# Tuning a minibinder against McbR, side chain by side chain

A glutamate sits beside an isoleucine on one helix of McbR, putting a negative charge right next to a greasy surface. McbR, an HTH-type transcriptional regulator from Pseudomonadota, is the target here for a 76-residue, three-helix minibinder. Every structure and binding outcome below is computed rather than measured.

Target sequence: MQQTTTMLHIREMILRGELAPGERVREADLAARLGTSRTPVRQALPALAQEGLLVQSGARGFAVRAFSARESLEALHLRAALEGLAARALATHGASDEMLAELKDCLDAGDRIFATRQLADGDEIRYAEMNAHFHALILEGAQMPLLANLVGRCNVVPFTDPMTLAFDTQSRDTMFNFLFYAHRQHHAIVAAIENGQADRAENLFREHAYNQIQSQGAEFEKQAERGAASRRRPAPPFIMA

Starting binder: MSKFEQALEDFLQQFFLLVYFDKIKDFEEIKRLWKKASKRLYKKLKKAGIGEDITKEEFDEIMESLFQRYIMYLLY

Predicted structure:
């Protein structure tokens, strides 16, 4: 194991929020706080940066990794394009009978969630599990390992927009309507794949992602404008490094 | 942006880093961890005097809504 006790303590501080996203990390401050000398701290910081928990800040400094709302929006656009290409590839190759059956099982699972016309407790998790499986099946069926890897890199970028959440008493009804519509799009995507409609499958998947982007896009743009003006953001390593 | 809003944004990034780096894939475990982290956030905010006009019930509703958006972002 390459990890020191000091490295584990700093890692825990980050994960507990004692070091905020984007916060500049200073060896002397951490050493004092941990009750240790500066040497084990100095050795731990580059290792944490190699893990991706810190990023280089200035010539010799580090900061806690952070993302902006603009980066989140960029990741959604990239995912839309990449997953659209996966759906196109699957429609072009032709999905096997086994793959179509698995996709249709996802459709049936989602349909059962909406049958009662309201979201019961735990239905958001059941939807999330069905949806993750649906996307994974399409990525697997595309047989494009580089594309699947790039989608995985986009999925690292966190959601950072708390102000798009409704503080109102109707958030579950709003969620029901959003998920129900998105699930109708799952049906259309599977039909396009089954019928070999490659262009349609790609466009439907991009439109499917656009629902998320559209419902959040204006608020993401507002947050991105403020974030860009007021907060330091390290470049995401998976896109340009 | 209020101190409360900034704290929620920081919480989201912190929580996402946790899930990513600990490679947590089980959504029920993610939900359990979220509830635990939310309780710690509430205590931290109360001690700091942030969001004093927000009741515990209102905070819990905000965090549940935020969790639903977080799940949606992960998957569409």
């Amino acid at each position: 194991m390459q990890q020191t006790t000091t490295m584990l303590h700093i890692r825990e501080m980050i994960l507990r929020g004692e070091l905020a996203p984007g916060e500049r990390v200073r060896e002397a401050d951490l050493a004092a706080r941990l009750g240790t000398s500066r040497t084990p701290v100095r050795q731990a910081l580059p290792a944490l940066a190699q893990e991706g928990l810190l990023v280089q800040s200035g010539a010799r400094g580090f900061a806690v990794r952070a993302f902006s709302a603009r980066e989140s929006l960029e990741a959604l656009h990239l995912r839309a394009a990449l997953e659209g290409l996966a759906a196109r590839a699957l429609a072009t190759h032709g999905a096997s009978d086994e793959m179509l059956a698995e996709l249709k099982d996802c459709l049936d699972a989602g349909d059962r969630i909406f049958a009662t016309r309201q979201l019961a407790d735990g239905d958001e998790i059941r939807y999330a599990e069905m949806n993750a499986h649906f996307h994974a099946l399409i990525l697997e069926g595309a047989q494009m390992p580089l594309l699947a890897n790039l989608v995985g890199r986009c999925n690292v970028v966190p959601f950072t927009d708390p102000m798009t959440l409704a503080f109102d008493t109707q958030s579950r009804d709003t969620m029901f309507n959003f998920l129900f519509y998105a699930h109708r799009q799952h049906h259309a995507i599977v039909a396009a794949i089954e019928n070999g409609q490659a262009d349609r499958a790609e466009n439907l998947f991009r439109e499917h992602a656009y629902n998320q982007i559209q419902s959040q896009g204006a608020e993401f743009e507002k947050q991105a404008e403020r974030g860009a003006a007021s907060r330091r953001r390290p470049a995401p390593p998976f896109i340009m490094a | 942006m209020s101190k409360f809003e900034q704290a929620l944004e920081d919480f989201l990034q912190q929580f996402f880093l946790l899930v990513y780096f600990d490679k947590i894939k089980d959504f029920e475990e993610i939900k359990r961890l979220w509830k635990k982290a939310s309780k710690r956030l509430y205590k931290k905010l109360k001690k700091a005097g942030i969001g004093e006009d927000i009741t515990k019930e209102e905070f819990d509703e905000i965090m549940e809504s935020l969790f639903q958006r977080y799940i949606m972002y992960l998957l569409y």

Each step applies a set of mutations to the parent, meaning the best design so far.

## Helix surfaces and the C-terminal tail

In step 1, with Gln6→Leu, Leu66→Phe and Leu74→Pro, predicted affinity falls. The mutations lie in helix 1, helix 3 and the tail, respectively. Neither the start nor this variant docks convincingly, so contacts cannot explain the loss. The start remains the parent.

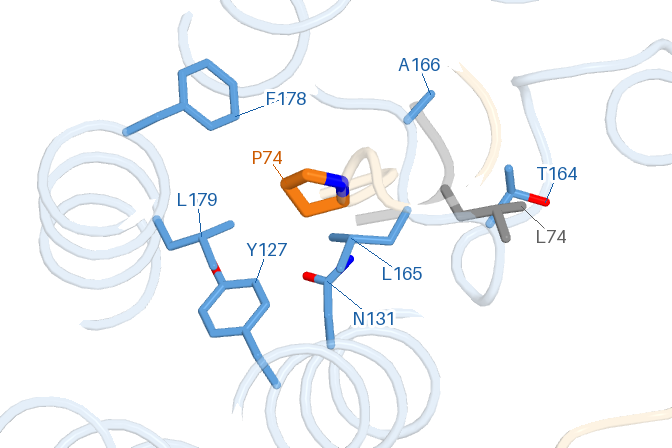
Leu74→Pro, with the old binder laid onto the new pose, the old side chain gray, the new one orange, and target residues including Tyr127, Leu165 and Phe178 blue. Only one of the repeated predictions is pictured each time, with dashes for its possible hydrogen bonds; the text counts only contacts that most of the models share.

Step 2 makes Phe16→Val, Arg69→Lys and Leu75→Phe, which are predicted to leave a poorer binder than the parent. Valine is less comfortable in a helix than phenylalanine, but without a reliable pose that is only a possible reason. The set is dropped.

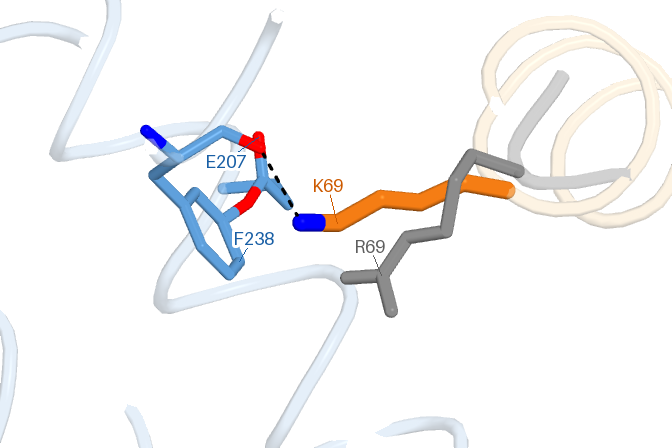
Arg69→Lys near target Glu207 and Phe238, with the old binder overlaid on the new pose.

The step 3 variant, Phe27→Gln with Glu64→Lys, is expected to bind less tightly than the parent. Helix 2 loses an aromatic ring and a charge on helix 3 is reversed. Placement is too uncertain to blame either, and neither is kept.

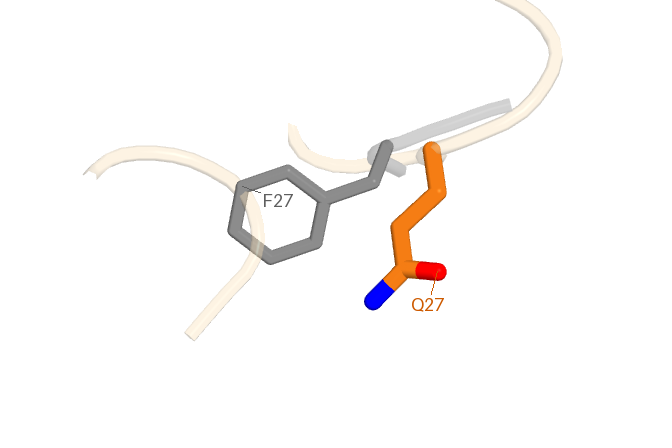
Phe27→Gln, with the old binder overlaid on the new pose and no target residue close enough to draw.

Following Gln13→Met and Phe21→Asn in step 4, the modelled complex is less stable. One helix 1 position becomes greasier and another more polar, again with no trustworthy contacts to interpret. The parent stays.

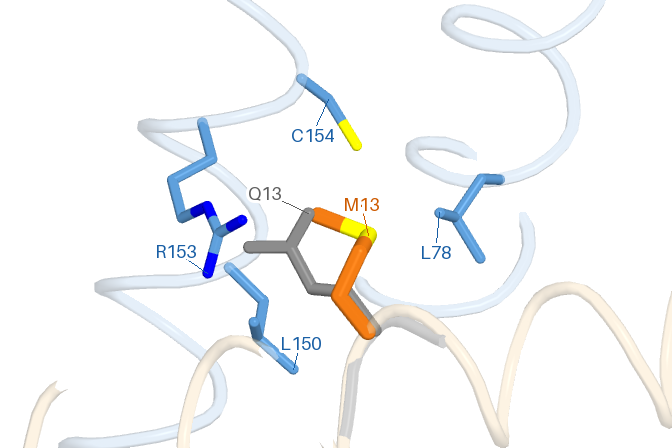
Gln13→Met near target Leu78, Leu150, Arg153 and Cys154, with the old binder overlaid on the new pose.

Step 5 combines Gln14→Arg, Phe16→Met and Tyr20→Lys, and by prediction appears neutral. Helix 1 sheds aromatic rings and gains positive charge, yet the binder still has no settled position. Nothing carries forward.

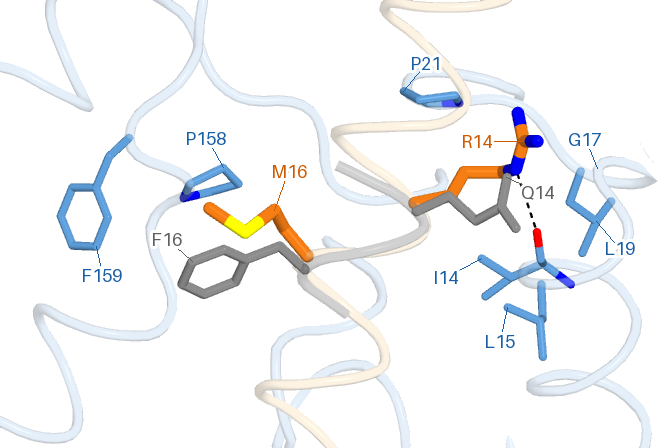
Gln14→Arg and Phe16→Met, with target Ile14, Leu15, Pro21, Pro158 and Phe159.

In step 6, the Leu18→Trp and Tyr76→Thr variant is computed to perform on par with the parent. A larger side chain on helix 1 and a smaller one at the C-terminus leave the docking unresolved, so the start is retained.

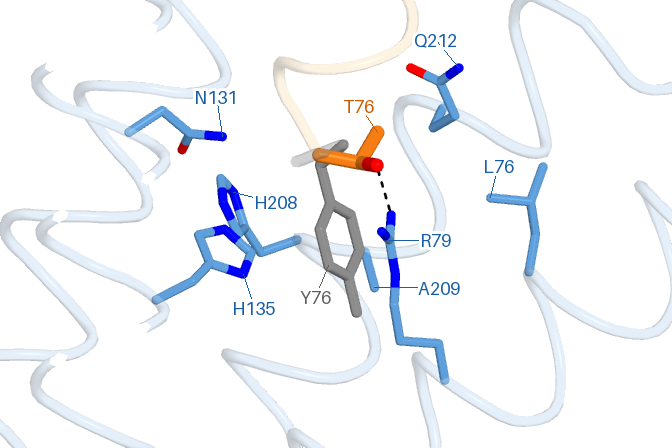
Tyr76→Thr, with target Arg79, Asn131, His135 and Gln212.

## Helices 1 and 3 and the surface around target Glu124

With Gln14→Ser, Glu64→Arg and Gln68→Leu in step 7, predicted affinity rises. The binder now has a credible pose. Its Ser14, on helix 1, rests against target Ile14, while Leu68 on helix 3 lies against target Glu124 and Met175. Binder Arg64 finds no lasting partner.

Leucine plausibly suits this spot because methionine and the carbon stem of glutamate both offer nonpolar surface. The mutations arrive together, though, so none can take sole credit. This variant becomes the parent.

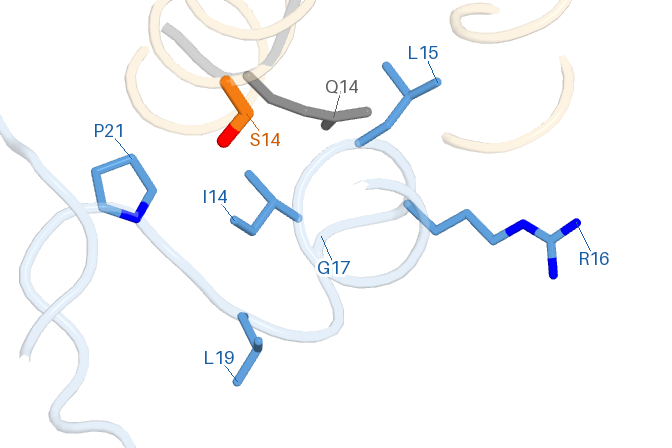
Gln14→Ser, with target Ile14, Leu15, Gly17 and Pro21.

Step 8 brings Phe15→Leu, Phe21→His and Leu75→Trp, predicted to make a poorer binder than the parent. On helix 1, the new Leu15 only grazes the target's own Leu15. Binder His21 keeps the phenylalanine's packing against target Glu51 and Leu53 and adds a hydrogen bond to that glutamate. In the tail, Trp75 retains a backbone hydrogen bond to target Asn131 and reaches target Ala132. Binder Arg40 also gains a salt bridge to target Glu12.

These added contacts do not explain a loss. Binder Phe15 has no steady target contact and may instead support the fold. The set is discarded.

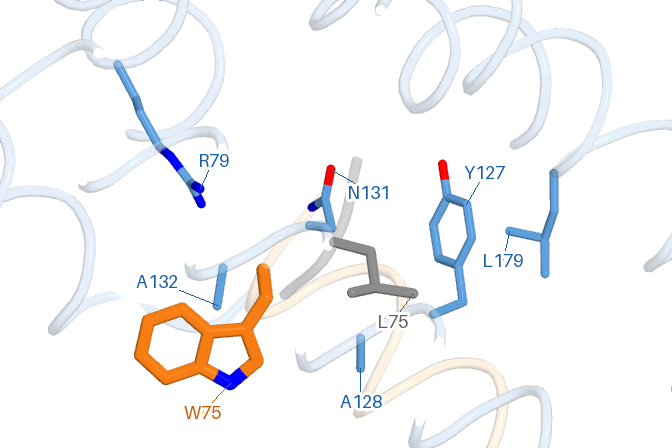
Leu75→Trp, with target Tyr127, Ala128, Asn131 and Ala132.

The step 9 variant, Arg64→Glu with Phe67→Arg, is expected to bind more tightly than the parent. Binder Phe67 leans on target Ile125, whereas the arginine replacing it forms a salt bridge with target Glu124. The restored Glu64 pairs with target Arg172. Each new side chain also sits near a like charge, but helix 3 seems to profit from answering the target's charged pair with one of its own.

The pose shifts as well. Binder Phe16, Leu66 and Arg69 engage target Phe67, Leu165 and Glu219, respectively, while binder Gln13 and Tyr20 leave target Thr160 and Val156. Both mutations carry forward.

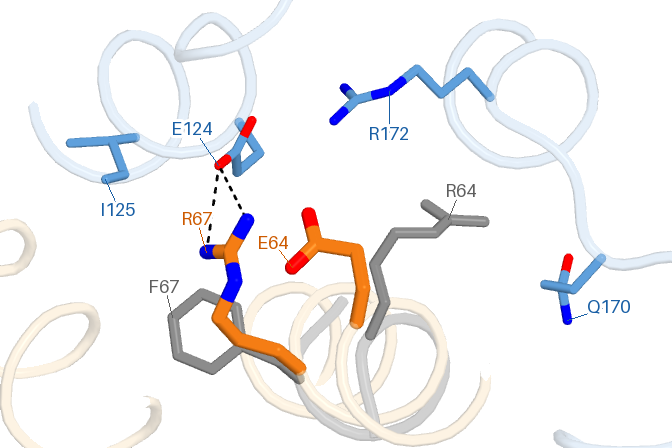
Arg64→Glu and Phe67→Arg, with target Glu124, Ile125, Gln170 and Arg172.

Following Arg67→Glu, Leu68→Met and Tyr76→Met in step 10, the modelled complex is far less stable. Binder Glu67 loses the bridge to target Glu124, while Met68 keeps the leucine's neighbours. In the parent's tail, Tyr76 nestles among target Arg79, His135, Ala209 and Gln212 and hydrogen-bonds to target Glu83. Methionine, lacking both ring and hydroxyl, holds only Arg79 and Gln212 of that group.

The binder also moves, and its Phe16 comes off target Phe67. Any of these losses could contribute, and the parent stands.

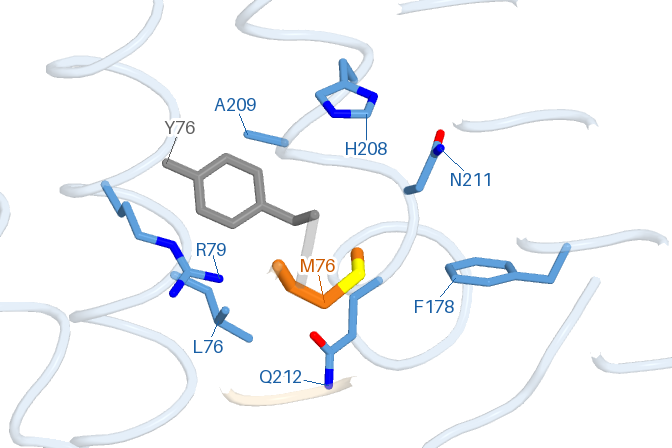
Tyr76→Met, with target Arg79, His208, Ala209 and Gln212.

Step 11 combines Phe16→His, Leu68→Trp and Arg69→Ala, which in the predictions appear to boost binding. Binder Phe16 packs against target Phe67, Val156, Val157 and Pro158. Histidine keeps the proline contact and hydrogen-bonds to the backbone of target Asn155. Binder Trp68 still covers target Glu124 and Met175, and its broad ring extends to target Leu119, Ala120 and Arg172, suggesting room that leucine leaves unused.

Binder Ala69 gives up the arginine's contacts with target Leu165 and Glu219. As the pose shifts, binder Gln13 meets target Phe67 and binder Tyr20 engages target Gly152 and Val156, although the bridge from binder Glu64 to target Arg172 breaks. The individual contributions cannot be separated, and all three mutations enter the parent.

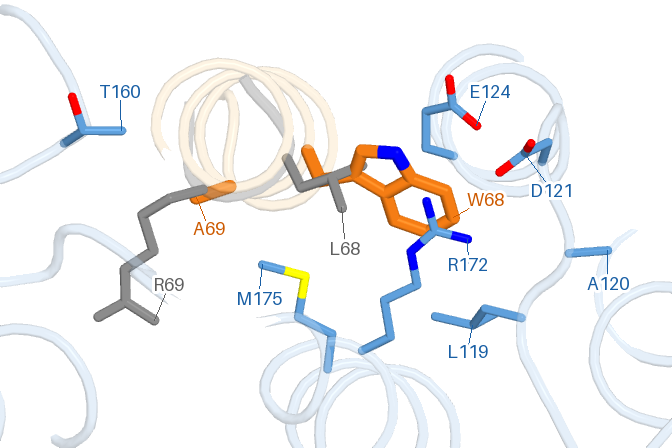
Leu68→Trp and Arg69→Ala, with target Leu119, Ala120, Glu124, Arg172 and Met175.

## Helix 1 along the target's loops, and the tail

In step 12, the Leu12→Lys, Leu17→Val and Leu75→Val variant is computed to perform worse than the parent. Binder Leu12 sits on target Pro162, but lysine only skims nearby loop residues. Binder Leu17 lies against target Leu53 and Phe67, whereas the shorter valine meets target Leu15 in a shifted pose.

In the tail, Val75 gains contact with target Ala128 and Asn131. A reasonable inference is that this cannot repay the disturbed hydrophobic packing on helix 1. The parent is kept.

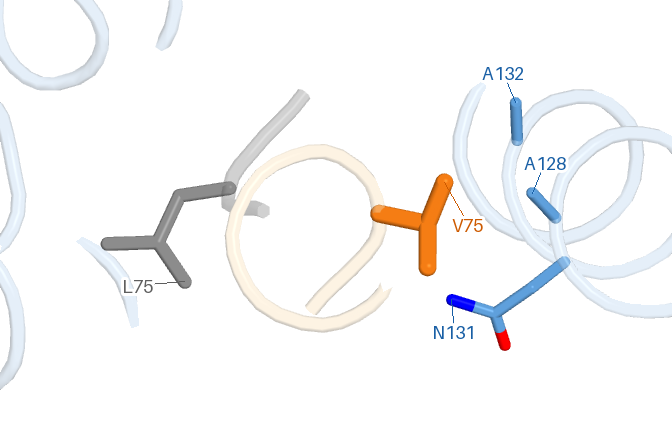
Leu75→Val near target Ala128, Asn131 and Ala132, with the old binder overlaid on the new pose.

With His16→Asn, Ile62→Val and Tyr76→Ile in step 13, predicted affinity falls. Binder Asn16 preserves the histidine's contacts and adds a hydrogen bond to the backbone of target Val156. Position 62, on helix 3, just brushes target Ala166 either way. Binder Tyr76 is only loosely engaged in this parent, while isoleucine packs against target Asn131 and Gln212 and bonds through its backbone to target His135. The contacts offer no clear reason for the decline, and the set is dropped.

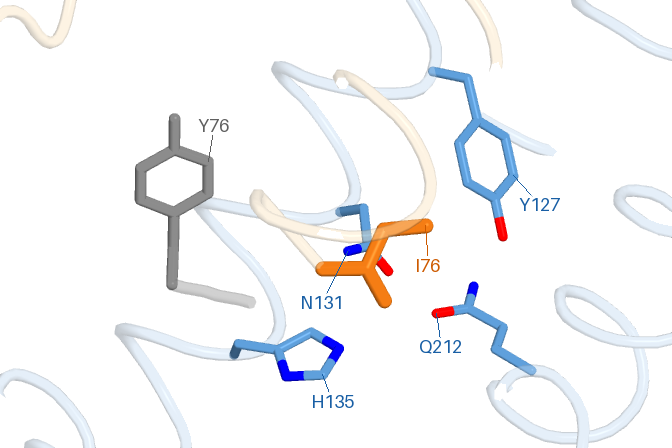
Tyr76→Ile near target Tyr127, Asn131, His135 and Gln212, with the old binder overlaid on the new pose.

## The patches at target Phe67 and Glu124

Step 14 makes Met1→Trp, Gln13→Leu and Arg67→His, predicted to leave a much poorer binder than the parent. At the previously unengaged N-terminus, Trp1 reaches target Met163 and Phe167. Binder Leu13 packs more widely than glutamine but cannot make its hydrogen bond to the backbone of target Phe67. Binder His67 still touches target Glu124, without the salt bridge.

Binder Lys31 takes up that bridge and binder Glu64 pairs with target Arg172, though it also nears the like charge of target Asp121. The lost hydrogen bond is a plausible cost, but no variant isolates it. None of these mutations is kept.

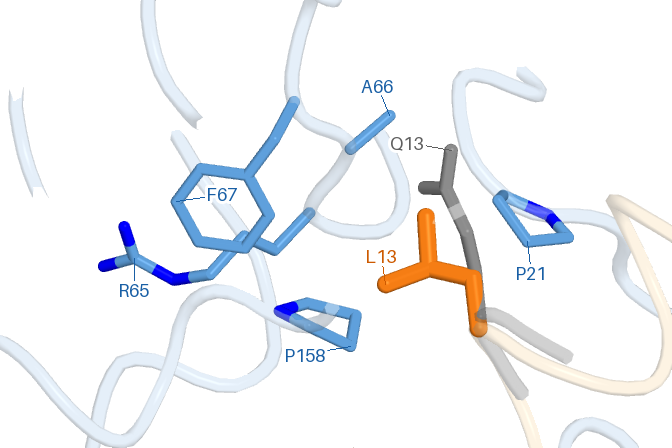
Gln13→Leu, with target Pro21, Ala66, Phe67 and Pro158.

The step 15 variant, carrying Ser14→Val, Arg67→Tyr and Trp68→Arg, is expected to bind less tightly than the parent. Binder Val14 presses more firmly than serine around target Leu15 and Pro21. On helix 3, however, Tyr67 loses the salt bridge and hardly reaches target Glu124. Binder Arg68 hydrogen-bonds to the backbone of target Thr169 but keeps only target Met175 from the tryptophan's footprint. A flexible, charged chain probably substitutes poorly for that flat ring. The parent is unchanged.

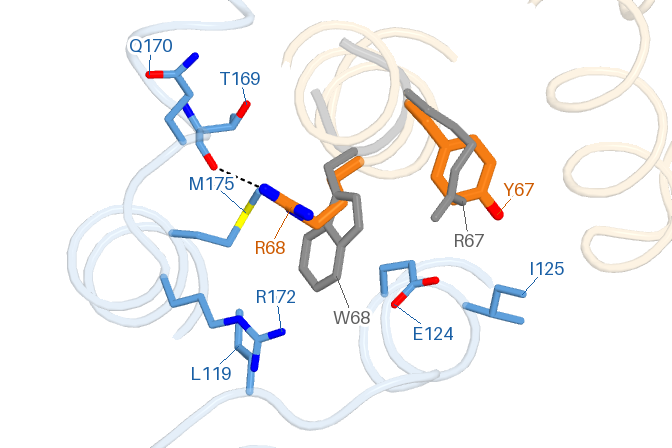
Trp68→Arg and Arg67→Tyr, with target Glu124, Ile125, Thr169, Arg172 and Met175.

Following Arg67→Glu and Tyr76→Met in step 16, the modelled complex is about equally stable. Binder Glu67 loses touch with the target, and Lys31 on helix 2 bridges to target Glu124 instead. Binder Met76 settles against target His135, replacing the tyrosine's glancing contacts, and binder Leu8 gains target Pro162. The parent stays.

The same mutations are part of the large predicted loss in step 10, but that step includes Leu68→Met and starts from a parent with a well-seated Tyr76. Binder Lys31 may compensate here, although its bridge does not rescue step 14.

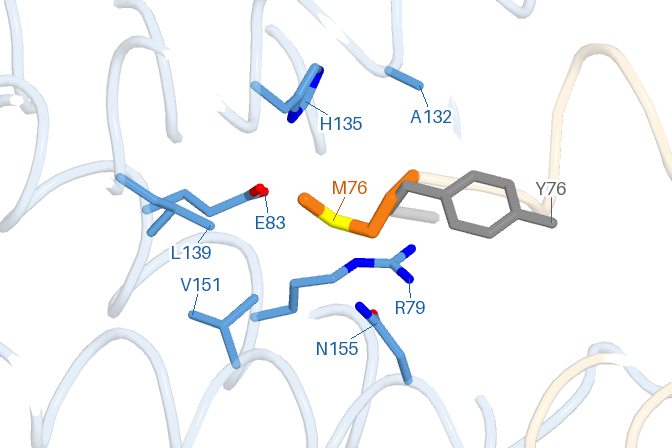
Tyr76→Met, with target Arg79, Glu83, His135 and Asn155.

## The whole interface

The best design overall comes from step 11. It has a confidently modelled interface and is predicted to bind far better than the start, from which it differs by Gln14→Ser, Phe16→His, Phe67→Arg, Gln68→Trp and Arg69→Ala.

Final binder: MSKFEQALEDFLQSFHLLVYFDKIKDFEEIKRLWKKASKRLYKKLKKAGIGEDITKEEFDEIMESLRWAYIMYLLY

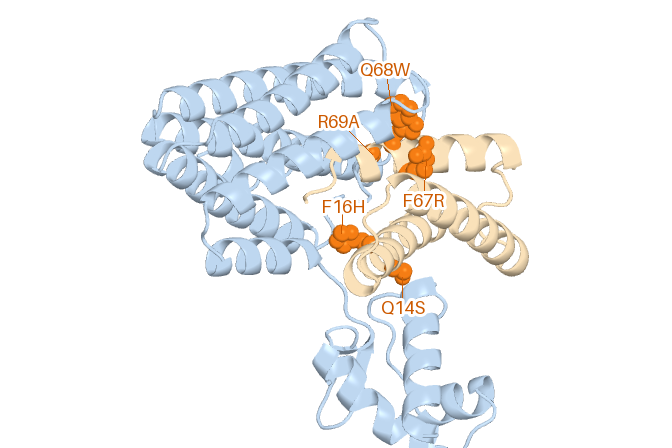
The final complex, with the target pale blue, the binder pale orange, and side chains that differ from the start as orange spheres.

On binder helix 1, the predictions favor hydrophobic packing mixed with hydrogen bonds to the target's backbone. Leu12 covers target Pro162, Leu17 and Phe21 share target Leu53, and Gln13, His16 and Tyr20 bond to the backbone of target Phe67, Asn155 and Gly152, respectively. Helix 2 contributes the aromatic Phe27 beside target Ile125.

On helix 3, they favor a broad ring at position 68, over target Glu124 and Met175, supported by the binder's nonpolar Leu66, Ile71 and Met72 and aromatic Tyr73. They also favor a positive partner for target Glu124, supplied by binder Arg67, though Lys31 may stand in.

The changes to avoid, each seen only alongside other mutations, are charge at binder positions 12 or 68, a shorter side chain at 17, and loss of the polar group at 13. Extra tail contacts do not reliably improve predicted binding, so the predictions favor preserving the contacts of helices 1 and 3 first.